Researcher: The target is the crossover junction endodeoxyribonuclease RusA from Gammaproteobacteria, possibly a single domain of it. It is an enzyme that cuts Holliday junctions, the four-way DNA structures formed in recombination. The binder is a nanobody, and both chains are numbered sequentially from their first residue.
Target sequence: MYRLVLPFPPSNNTYYRHVDNKVVLSKKGRLYKADVAKVLESYGYARLMIDKPVICRLELYRPDKKKKWDSDNYFKGVYDSLSHAGFWVDDHLVVESQARKMEPDGLGRVVVNVDYDMGNTF
Starting nanobody: QVQLVESGGGLVQAGGSLTLSCVASGRTFGITKMGWFRQAPGKEREFVAAIYLRVDYTNYADSVKGRFTISRDDAKNTVYLQMNSLKPEETAVYYCAAKESSRYSSTFSSTVYWGQGTQVTVSS

Folding the sequences together gives this model.
Amino acid sequence: MYRLVLPFPPSNNTYYRHVDNKVVLSKKGRLYKADVAKVLESYGYARLMIDKPVICRLELYRPDKKKKWDSDNYFKGVYDSLSHAGFWVDDHLVVESQARKMEPDGLGRVVVNVDYDMGNTF
Amino acid sequence: QVQLVESGGGLVQAGGSLTLSCVASGRTFGITKMGWFRQAPGKEREFVAAIYLRVDYTNYADSVKGRFTISRDDAKNTVYLQMNSLKPEETAVYYCAAKESSRYSSTFSSTVYWGQGTQVTVSS
């Protein structure tokens, strides 16, 4: 089990942008990815390289008071950034995802909980 | 909706072998793992084996490691359980299970489908 506190992510549509037939990393995406890499260095997880199936659960604390939003729009930027930071070998290892909207408390962040999925429960 | 149909159960002598099959049909694209559970009379259902469909990973209950092998045929949407060196205490109804989940949506995560089971009886 791993628990990480990361900066509040850009949404999937803000992390990436579309150019012609390609999906590319946005400026906000590049900055977020770099921030996550620094945070992972501070945890000592920058070379963890998890290589087994995992379940990932996000607890999303918005930095604002926005009331209408979809928590499912925040997985891709977090997962791509964790892959780049060396937390896991590849985010294809995430076999199940959950997201929970948390009551805002003035501090924008995402809490990432990662557990191994050993397959012995369904 | 996904439907699972088991086959291959029957009566076998201790030390013998059987192969169970589980055919998945319907909207199977979201299925990320499949597996086998078993339930003996008066006991709780217990895990036997699982296989992931999008990563190269299998897992087994300690009691069956080295004797049972789970495998798949993606073209047939079928998962197999090869059971060797069967013991009388492995007499049970064997159930196929499939889990639907998503990497990028919690709405489509955690749905589990079950077959109706196939009886395996191991005589001494």
């Amino acid at each position: 089990m791993y628990r990480l506190v990361l900066p509040f992510p850009p949404s999937n549509n803000t992390y990436y942008r579309h150019v012609d037939n390609k999906v590319v990393l946005s400026k906000k995406g590049r900055l977020y990815k770099a921030d996550v890499a620094k945070v992972l260095e501070s945890y000592g997880y920058a070379r963890l390289m998890i290589d087994k199936p995992v379940i990932c659960r996000l607890e999303l604390y918005r930095p604002d008071k926005k009331k209408k939003w979809d928590s499912d729009n925040y997985f891709k930027g977090v997962y791509d950034s964790l892959s780049h930071a060396g937390f896991w070998v590849d985010d294809h290892l995430v076999v199940e995802s959950q997201a929970r909207k948390m009551e805002p408390d003035g501090l924008g962040r995402v809490v990432v909980n990662v557990d191994y999925d050993m397959g012995n429960t369904f | 909706q996904v439907q699972l149909v088991e086959s291959g159960g029957g009566l076998v002598q201790a030390g013998g072998s059987l192969t169970l099959s589980c055919v998945a049909s319907g909207r199977t694209f979201g299925i990320t793992k499949m597996g086998w559970f078993r339930q003996a009379p008066g006991k709780e259902r217990e895990f036997v084996a699982a296989i992931y469909l999008r990563v190269d990973y299998t897992n087994y209950a300690d009691s069956v490691k080295g004797r049972f092998t789970i495998s798949r045929d993606d073209a047939k949407n079928t998962v197999y359980l090869q059971m060797n060196s069967l013991k009388p205490e492995e007499t049970a109804v064997y159930y196929c299970a499939a889990k639907e989940s998503s990497r990028y949506s919690s709405t489509f995560s955690s749905t589990v489908y079950w077959g109706q089971g196939t009886q395996v009886t191991v005589s001494s």
What does the site look like?

Modeller: It combines helix residues (D72 to Y79, D91 to L93), a strand (E96 to R100) and loops around P53, V94 and D117 to F122. Acidic D72, D91, E96 and D117 sit among greasy or aromatic residues such as P53, Y79, V95 and F122. In the starting design, the binder's K33 and K99 form salt bridges with the target's D117 and E96, CDR2 covers P53 and the 117–119 loop, and CDR3 runs along the strand. All of this, structures and outcomes alike, is computed; no experiment has tested it.

Researcher: Start with T107S in CDR3. T107 only grazes the target's D72. What is the expected affinity change?

Modeller: None to speak of, so the starting design remains the best design so far. S107 now packs against the target's E96 and pairs backbone to backbone with S97, but the binder's S105 and S109 lose hydrogen bonds nearby. The likely reading is that gains and losses offset each other.

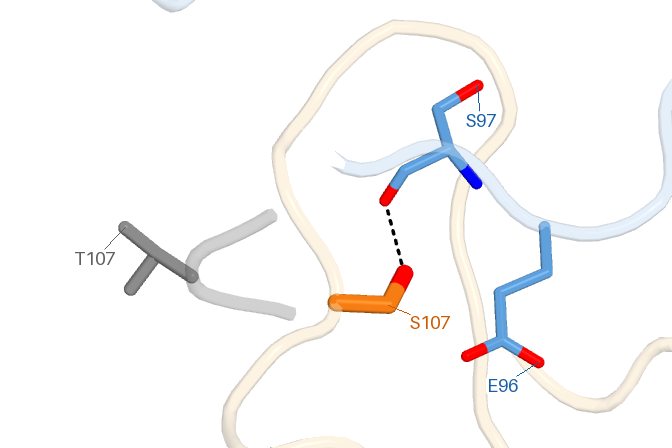
T107S in close-up, with the old side chain gray, the new one orange and the target's E96 and S97 blue. Here and below, any dashes link polar atoms that lie close in one sampled model; the text follows the consensus of the predictions, so the two can differ.

Researcher: Next, K33S + S102F. K33, in CDR1, has its salt bridge to the target's D117, bonds to the backbone of T121 and packs on F122. S102, in CDR3, pairs backbone to backbone with S97. Does the pair favour binding or disfavour it?

Modeller: It disfavours it, by a large predicted margin, and is not kept. The model gives no reliable placement for this variant, so there are no new contacts to read. Serine has no charge to offer D117, which probably hurts, but S102F may share the blame.

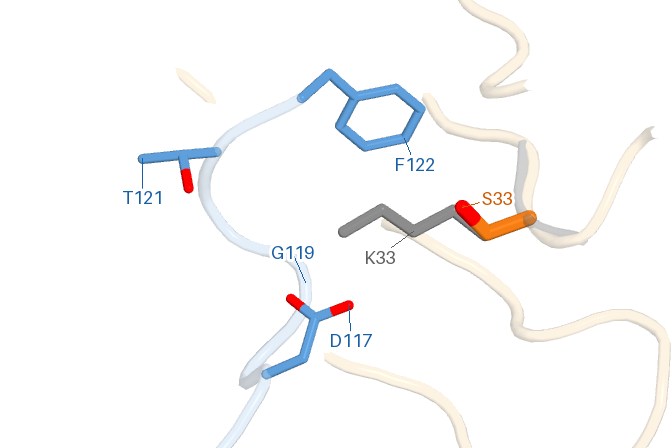
K33S in close-up, with the target's D117, G119, T121 and F122.

Researcher: Now R103M + S106Y, both in CDR3. R103 packs on the target's Y79, H92 and V94 and hydrogen-bonds to the backbone of D91, H92 and V94. S106 bonds to D72 and packs on Q98. Is this variant a stronger or weaker binder than the best design so far?

Modeller: Much weaker, as predicted, so the starting design still leads. Again the variant has no dependable placement. Methionine is long but uncharged, and likely cannot replace arginine's polar contacts; the bulk of Y106 could matter too.

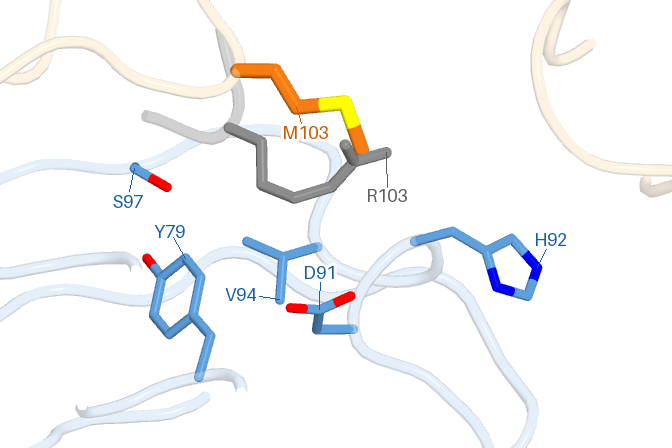
R103M in close-up, with the target's Y79, D91, H92, V94 and S97.

Researcher: What about M34L + S101M? M34, in CDR1, just reaches the target's F122. S101, in CDR3, hydrogen-bonds to the backbone of V95 and packs on E96. How does the design stack up against the best so far?

Modeller: Far behind it in predicted binding, so it is dropped. L34 sits much as M34 did. M101 packs on the target's E96 and Q98 but loses the bond to V95, and the binder's R103 and S109 lose contacts as well. A plausible cause is the swap of a small polar side chain for a bulky greasy one, though the two substitutions are not separated.

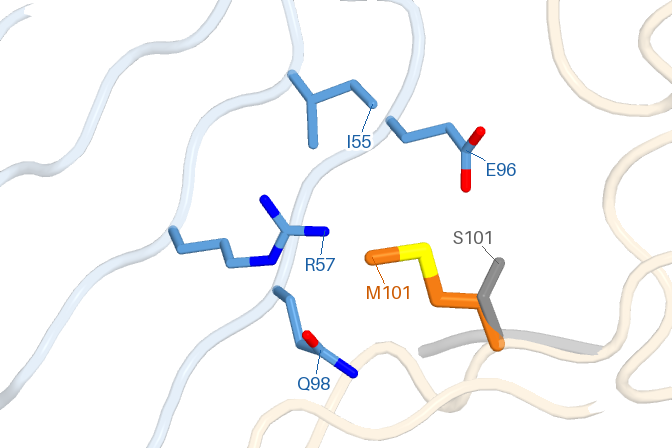
S101M in close-up, with nearby target residues including E96 and Q98.

Researcher: Then S105Y + S109Y, further along CDR3. S105 hydrogen-bonds to the target's D72; S109 packs on E96 and bonds to the backbone of S97. If I introduce both, does predicted binding go down?

Modeller: Yes, it drops sharply, and the starting design stays in front. No trustworthy arrangement of the variant emerges. Tyrosine is much larger than serine, so crowding is a reasonable guess, but which position suffers more is unknown.

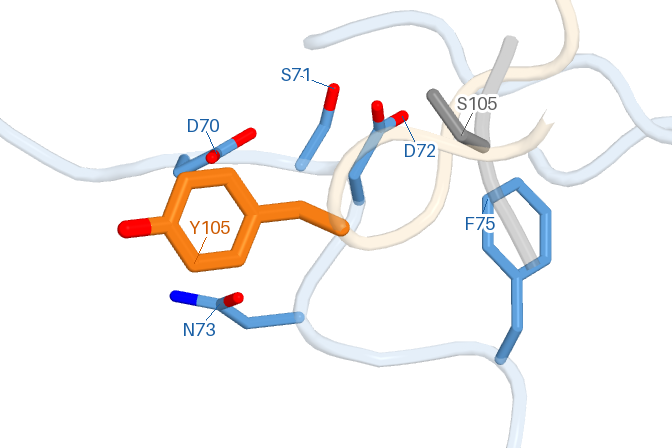
S105Y in close-up, with target residues D70 to N73 and F75.

Researcher: G35T + R103L returns to R103, with its packing on the target's Y79, H92 and V94 and its backbone hydrogen bonds. G35, in CDR1, makes only slight contact with F122. What is the expected affinity change?

Modeller: A large decrease, so the best design so far is unchanged. The model cannot place this variant reliably either. Leucine, like methionine, lacks arginine's charge, which fits both results at 103, although each came with a partner.

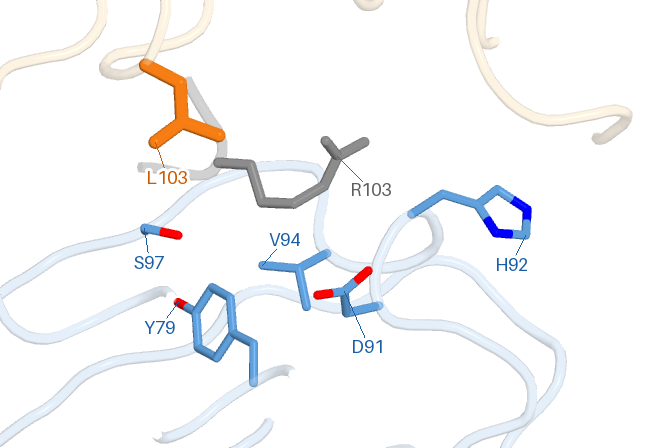
R103L in close-up, with the target's Y79, D91, H92, V94 and S97.

Researcher: Y52F, in CDR2, removes one hydroxyl. Y52 packs on the target's P53, V95, D117 and G119, and hydrogen-bonds to D117 and to the backbone of D117 and G119. Does the substitution favour binding or disfavour it?

Modeller: It favours it, according to the prediction, and Y52F becomes the best design so far. F52 gives up the hydrogen bonds but keeps the packing and adds M118, while the binder's V55 and Y57 gain contacts with P53 and M118. The ring's greasy packing probably matters more here than the hydroxyl.

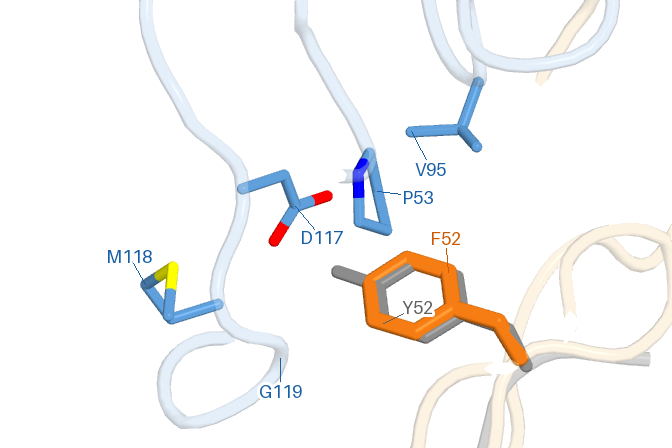
Y52F in close-up, with the target's P53, V95, D117, M118 and G119.

Researcher: Try the same kind of change in CDR3: Y104F, made on the Y52F design. Y104 packs on the target's K76 and Y79. Is it a stronger or weaker binder than the best design so far?

Modeller: Neither; the two are predicted to be about on par, and Y104 is retained. F104 keeps the packing on K76 and Y79. The neighbouring R103 gains a salt bridge with the target's D91 but loses bonds to the backbone of H92 and V94. The aromatic ring seems to be what counts at 104.

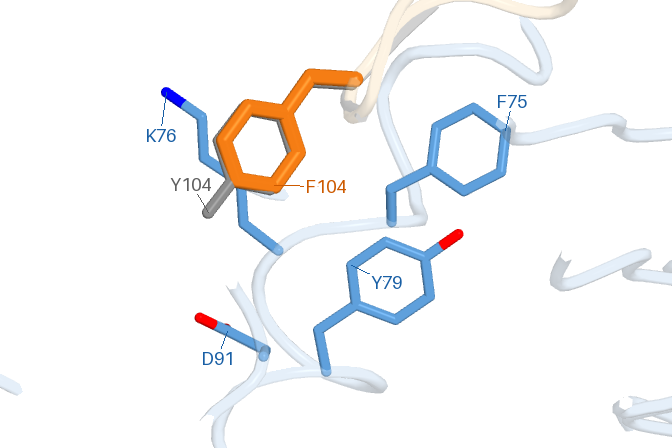
Y104F in close-up, with the target's F75, K76, Y79 and D91.

Researcher: Does T107S behave differently now that F52 is in place? T107 has no steady contact with the target in this design. How does the variant stack up?

Modeller: Roughly level in predicted binding, so T107 stays. S107 again packs on the target's E96 and pairs with the backbone of S97. The contacts don't explain why this brings no gain.

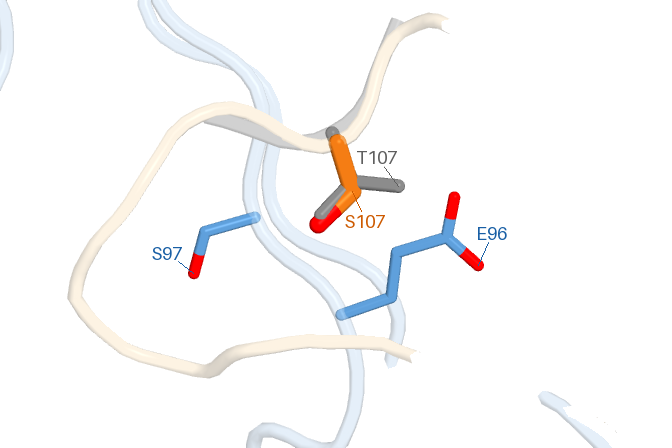
T107S in close-up on the Y52F design, with the target's E96 and S97.

Researcher: Now F52A + Y57S, in CDR2. F52 packs on the target's P53, V95, D117, M118 and G119; Y57 packs on K52, P53 and M118. If I introduce them, does predicted binding go down?

Modeller: Yes, steeply, and the Y52F design remains the best. The variant has no reliable placement. Both substitutions remove an aromatic ring from the same patch, so lost greasy surface is the likely cause, without showing which ring matters more.

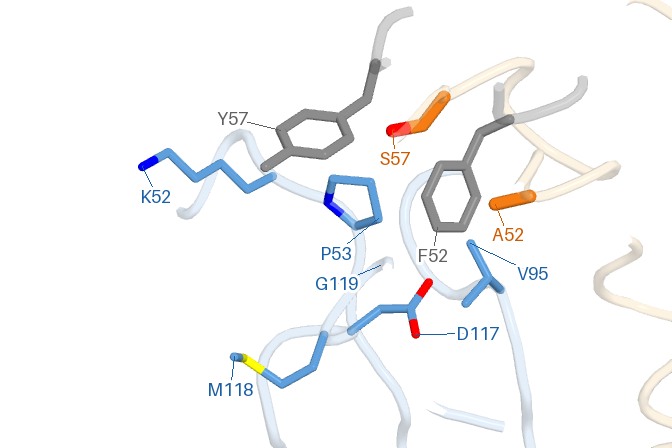
F52A + Y57S in close-up, with the target's K52, P53, V95, D117, M118 and G119.

Researcher: S102P, on its own. S102 pairs backbone to backbone with the target's S97. What is the expected affinity change?

Modeller: A clear decrease, so S102 is kept. P102 barely meets the target's E96 and S97, and the backbone pairing is gone. Nearby, S101, R103 and S106 each lose a contact. Proline's rigid ring probably doesn't suit a position that works through its backbone.

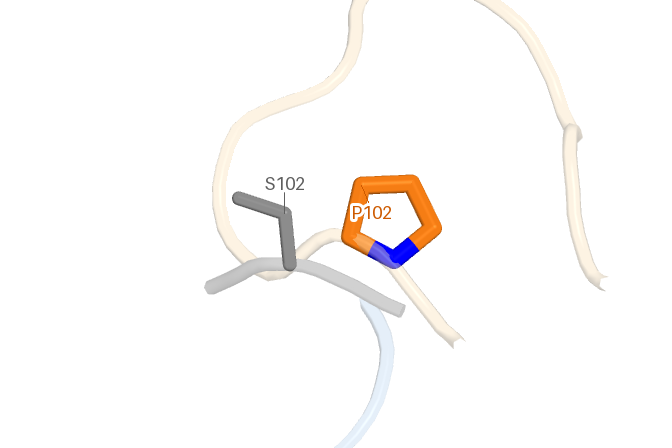
S102P in close-up; no target residue lies close enough to be drawn.

Researcher: Y104K + T107Q, then. Y104 still packs on the target's K76 and Y79, and T107 has no steady contact. Does the pair favour binding or disfavour it?

Modeller: It strongly disfavours it, on the model's account, and is not carried forward. K104 leaves K76 and Y79 and only brushes D72, Q107 finds nothing steady, and S101, S102 and R103 lose hydrogen bonds. Lysine has no ring and shares K76's positive charge, a likely problem, though T107Q is not ruled out.

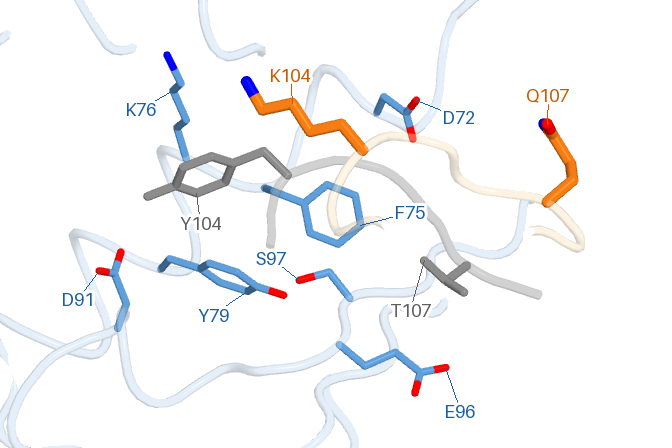
Y104K + T107Q in close-up, with target residues including D72, K76, Y79 and E96.

Researcher: T32S + S102R next. T32, in CDR1, lightly touches the target's V95, and S102 has its backbone pairing with S97. Is this a stronger or weaker binder than the best design so far?

Modeller: Stronger, by prediction, so the design with Y52F, T32S and S102R takes over as the best. S32 touches V95 as lightly as before, and R102 keeps the backbone pairing with S97. The listed contacts don't explain the gain, and it can't be assigned to either substitution.

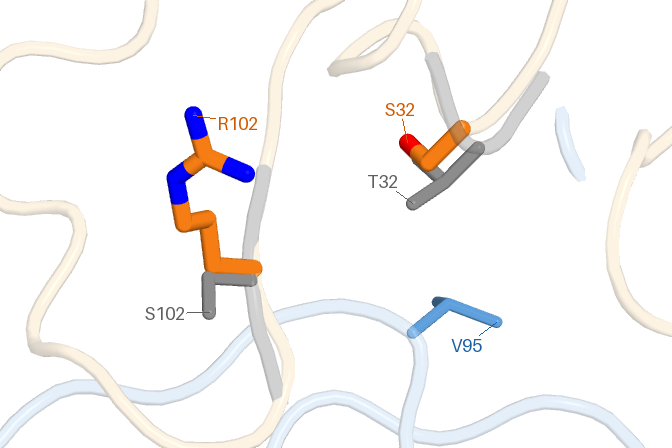
T32S + S102R in close-up, with the target's V95.

Researcher: Back to CDR2 with V55P + Y57L. V55 packs on the target's H92 and L93, and Y57 on K52, P53 and M118. How does it stack up against the new best?

Modeller: Far behind it in predicted binding, so neither substitution is kept. P55 packs on P53 and L93 but leaves H92; L57 holds K52 and P53 but loses M118. Some contacts appear elsewhere without rescuing the design. Leucine lacks tyrosine's aromatic ring, which may be part of the cost, alongside any effect of P55.

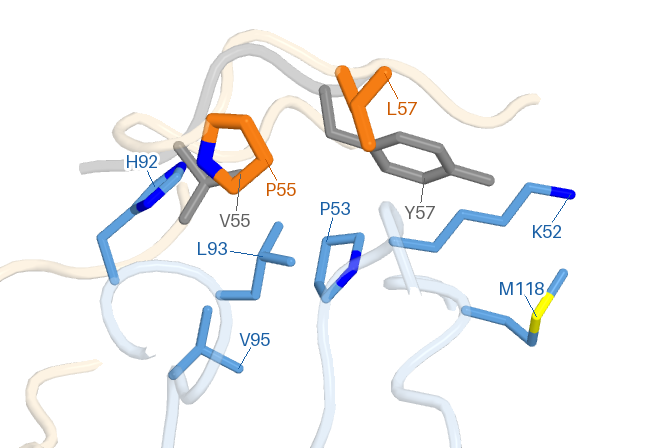
V55P + Y57L in close-up, with target residues including K52, P53, H92, L93 and M118.

Researcher: And A50H, also in CDR2? A50 packs on the target's G119. If I introduce it, does predicted binding go down?

Modeller: Yes, by a lot, and the best design stands. H50 packs on F122 instead. S106 and T107 gain bonds to D72, but K33 loses its bond to the T121 backbone and F52 loses M118 and G119. Histidine is much larger than alanine and probably crowds its neighbours.

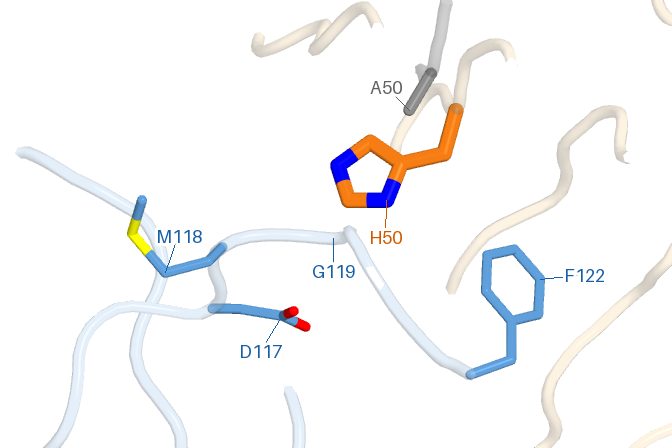
A50H in close-up, with the target's D117, M118, G119 and F122.

Researcher: So which design finishes on top?

Modeller: The one carrying T32S, Y52F and S102R, predicted to bind far better than the start.
Final nanobody: QVQLVESGGGLVQAGGSLTLSCVASGRTFGISKMGWFRQAPGKEREFVAAIFLRVDYTNYADSVKGRFTISRDDAKNTVYLQMNSLKPEETAVYYCAAKESRRYSSTFSSTVYWGQGTQVTVSS

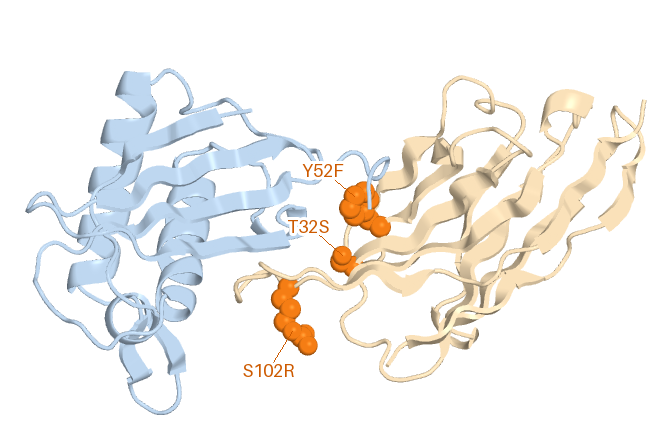
The whole final complex, target pale blue and binder pale orange, with the changed side chains as orange spheres.

Researcher: What does this target want from a binder?

Modeller: The predictions favor an aromatic, greasy CDR2 against P53 and the 117–119 loop. Phenylalanine beats tyrosine at 52, a ring looks valuable at 57, and 50 should stay small. They also favor positive charge facing the acidic residues: K33 at D117, K99 at E96 and R103 beside D91. The support is uneven, since K33 and R103 were only replaced alongside other residues and K99 was never varied.

Along CDR3, position 104 wants an aromatic ring, with or without the hydroxyl. Small polar residues look safest at 101, 105, 106 and 109, where bulkier ones appeared only in losing pairs. Position 102 needs its backbone pairing with S97, so avoid proline; arginine is compatible there, though its own benefit is unproven. At 107, serine and threonine are interchangeable.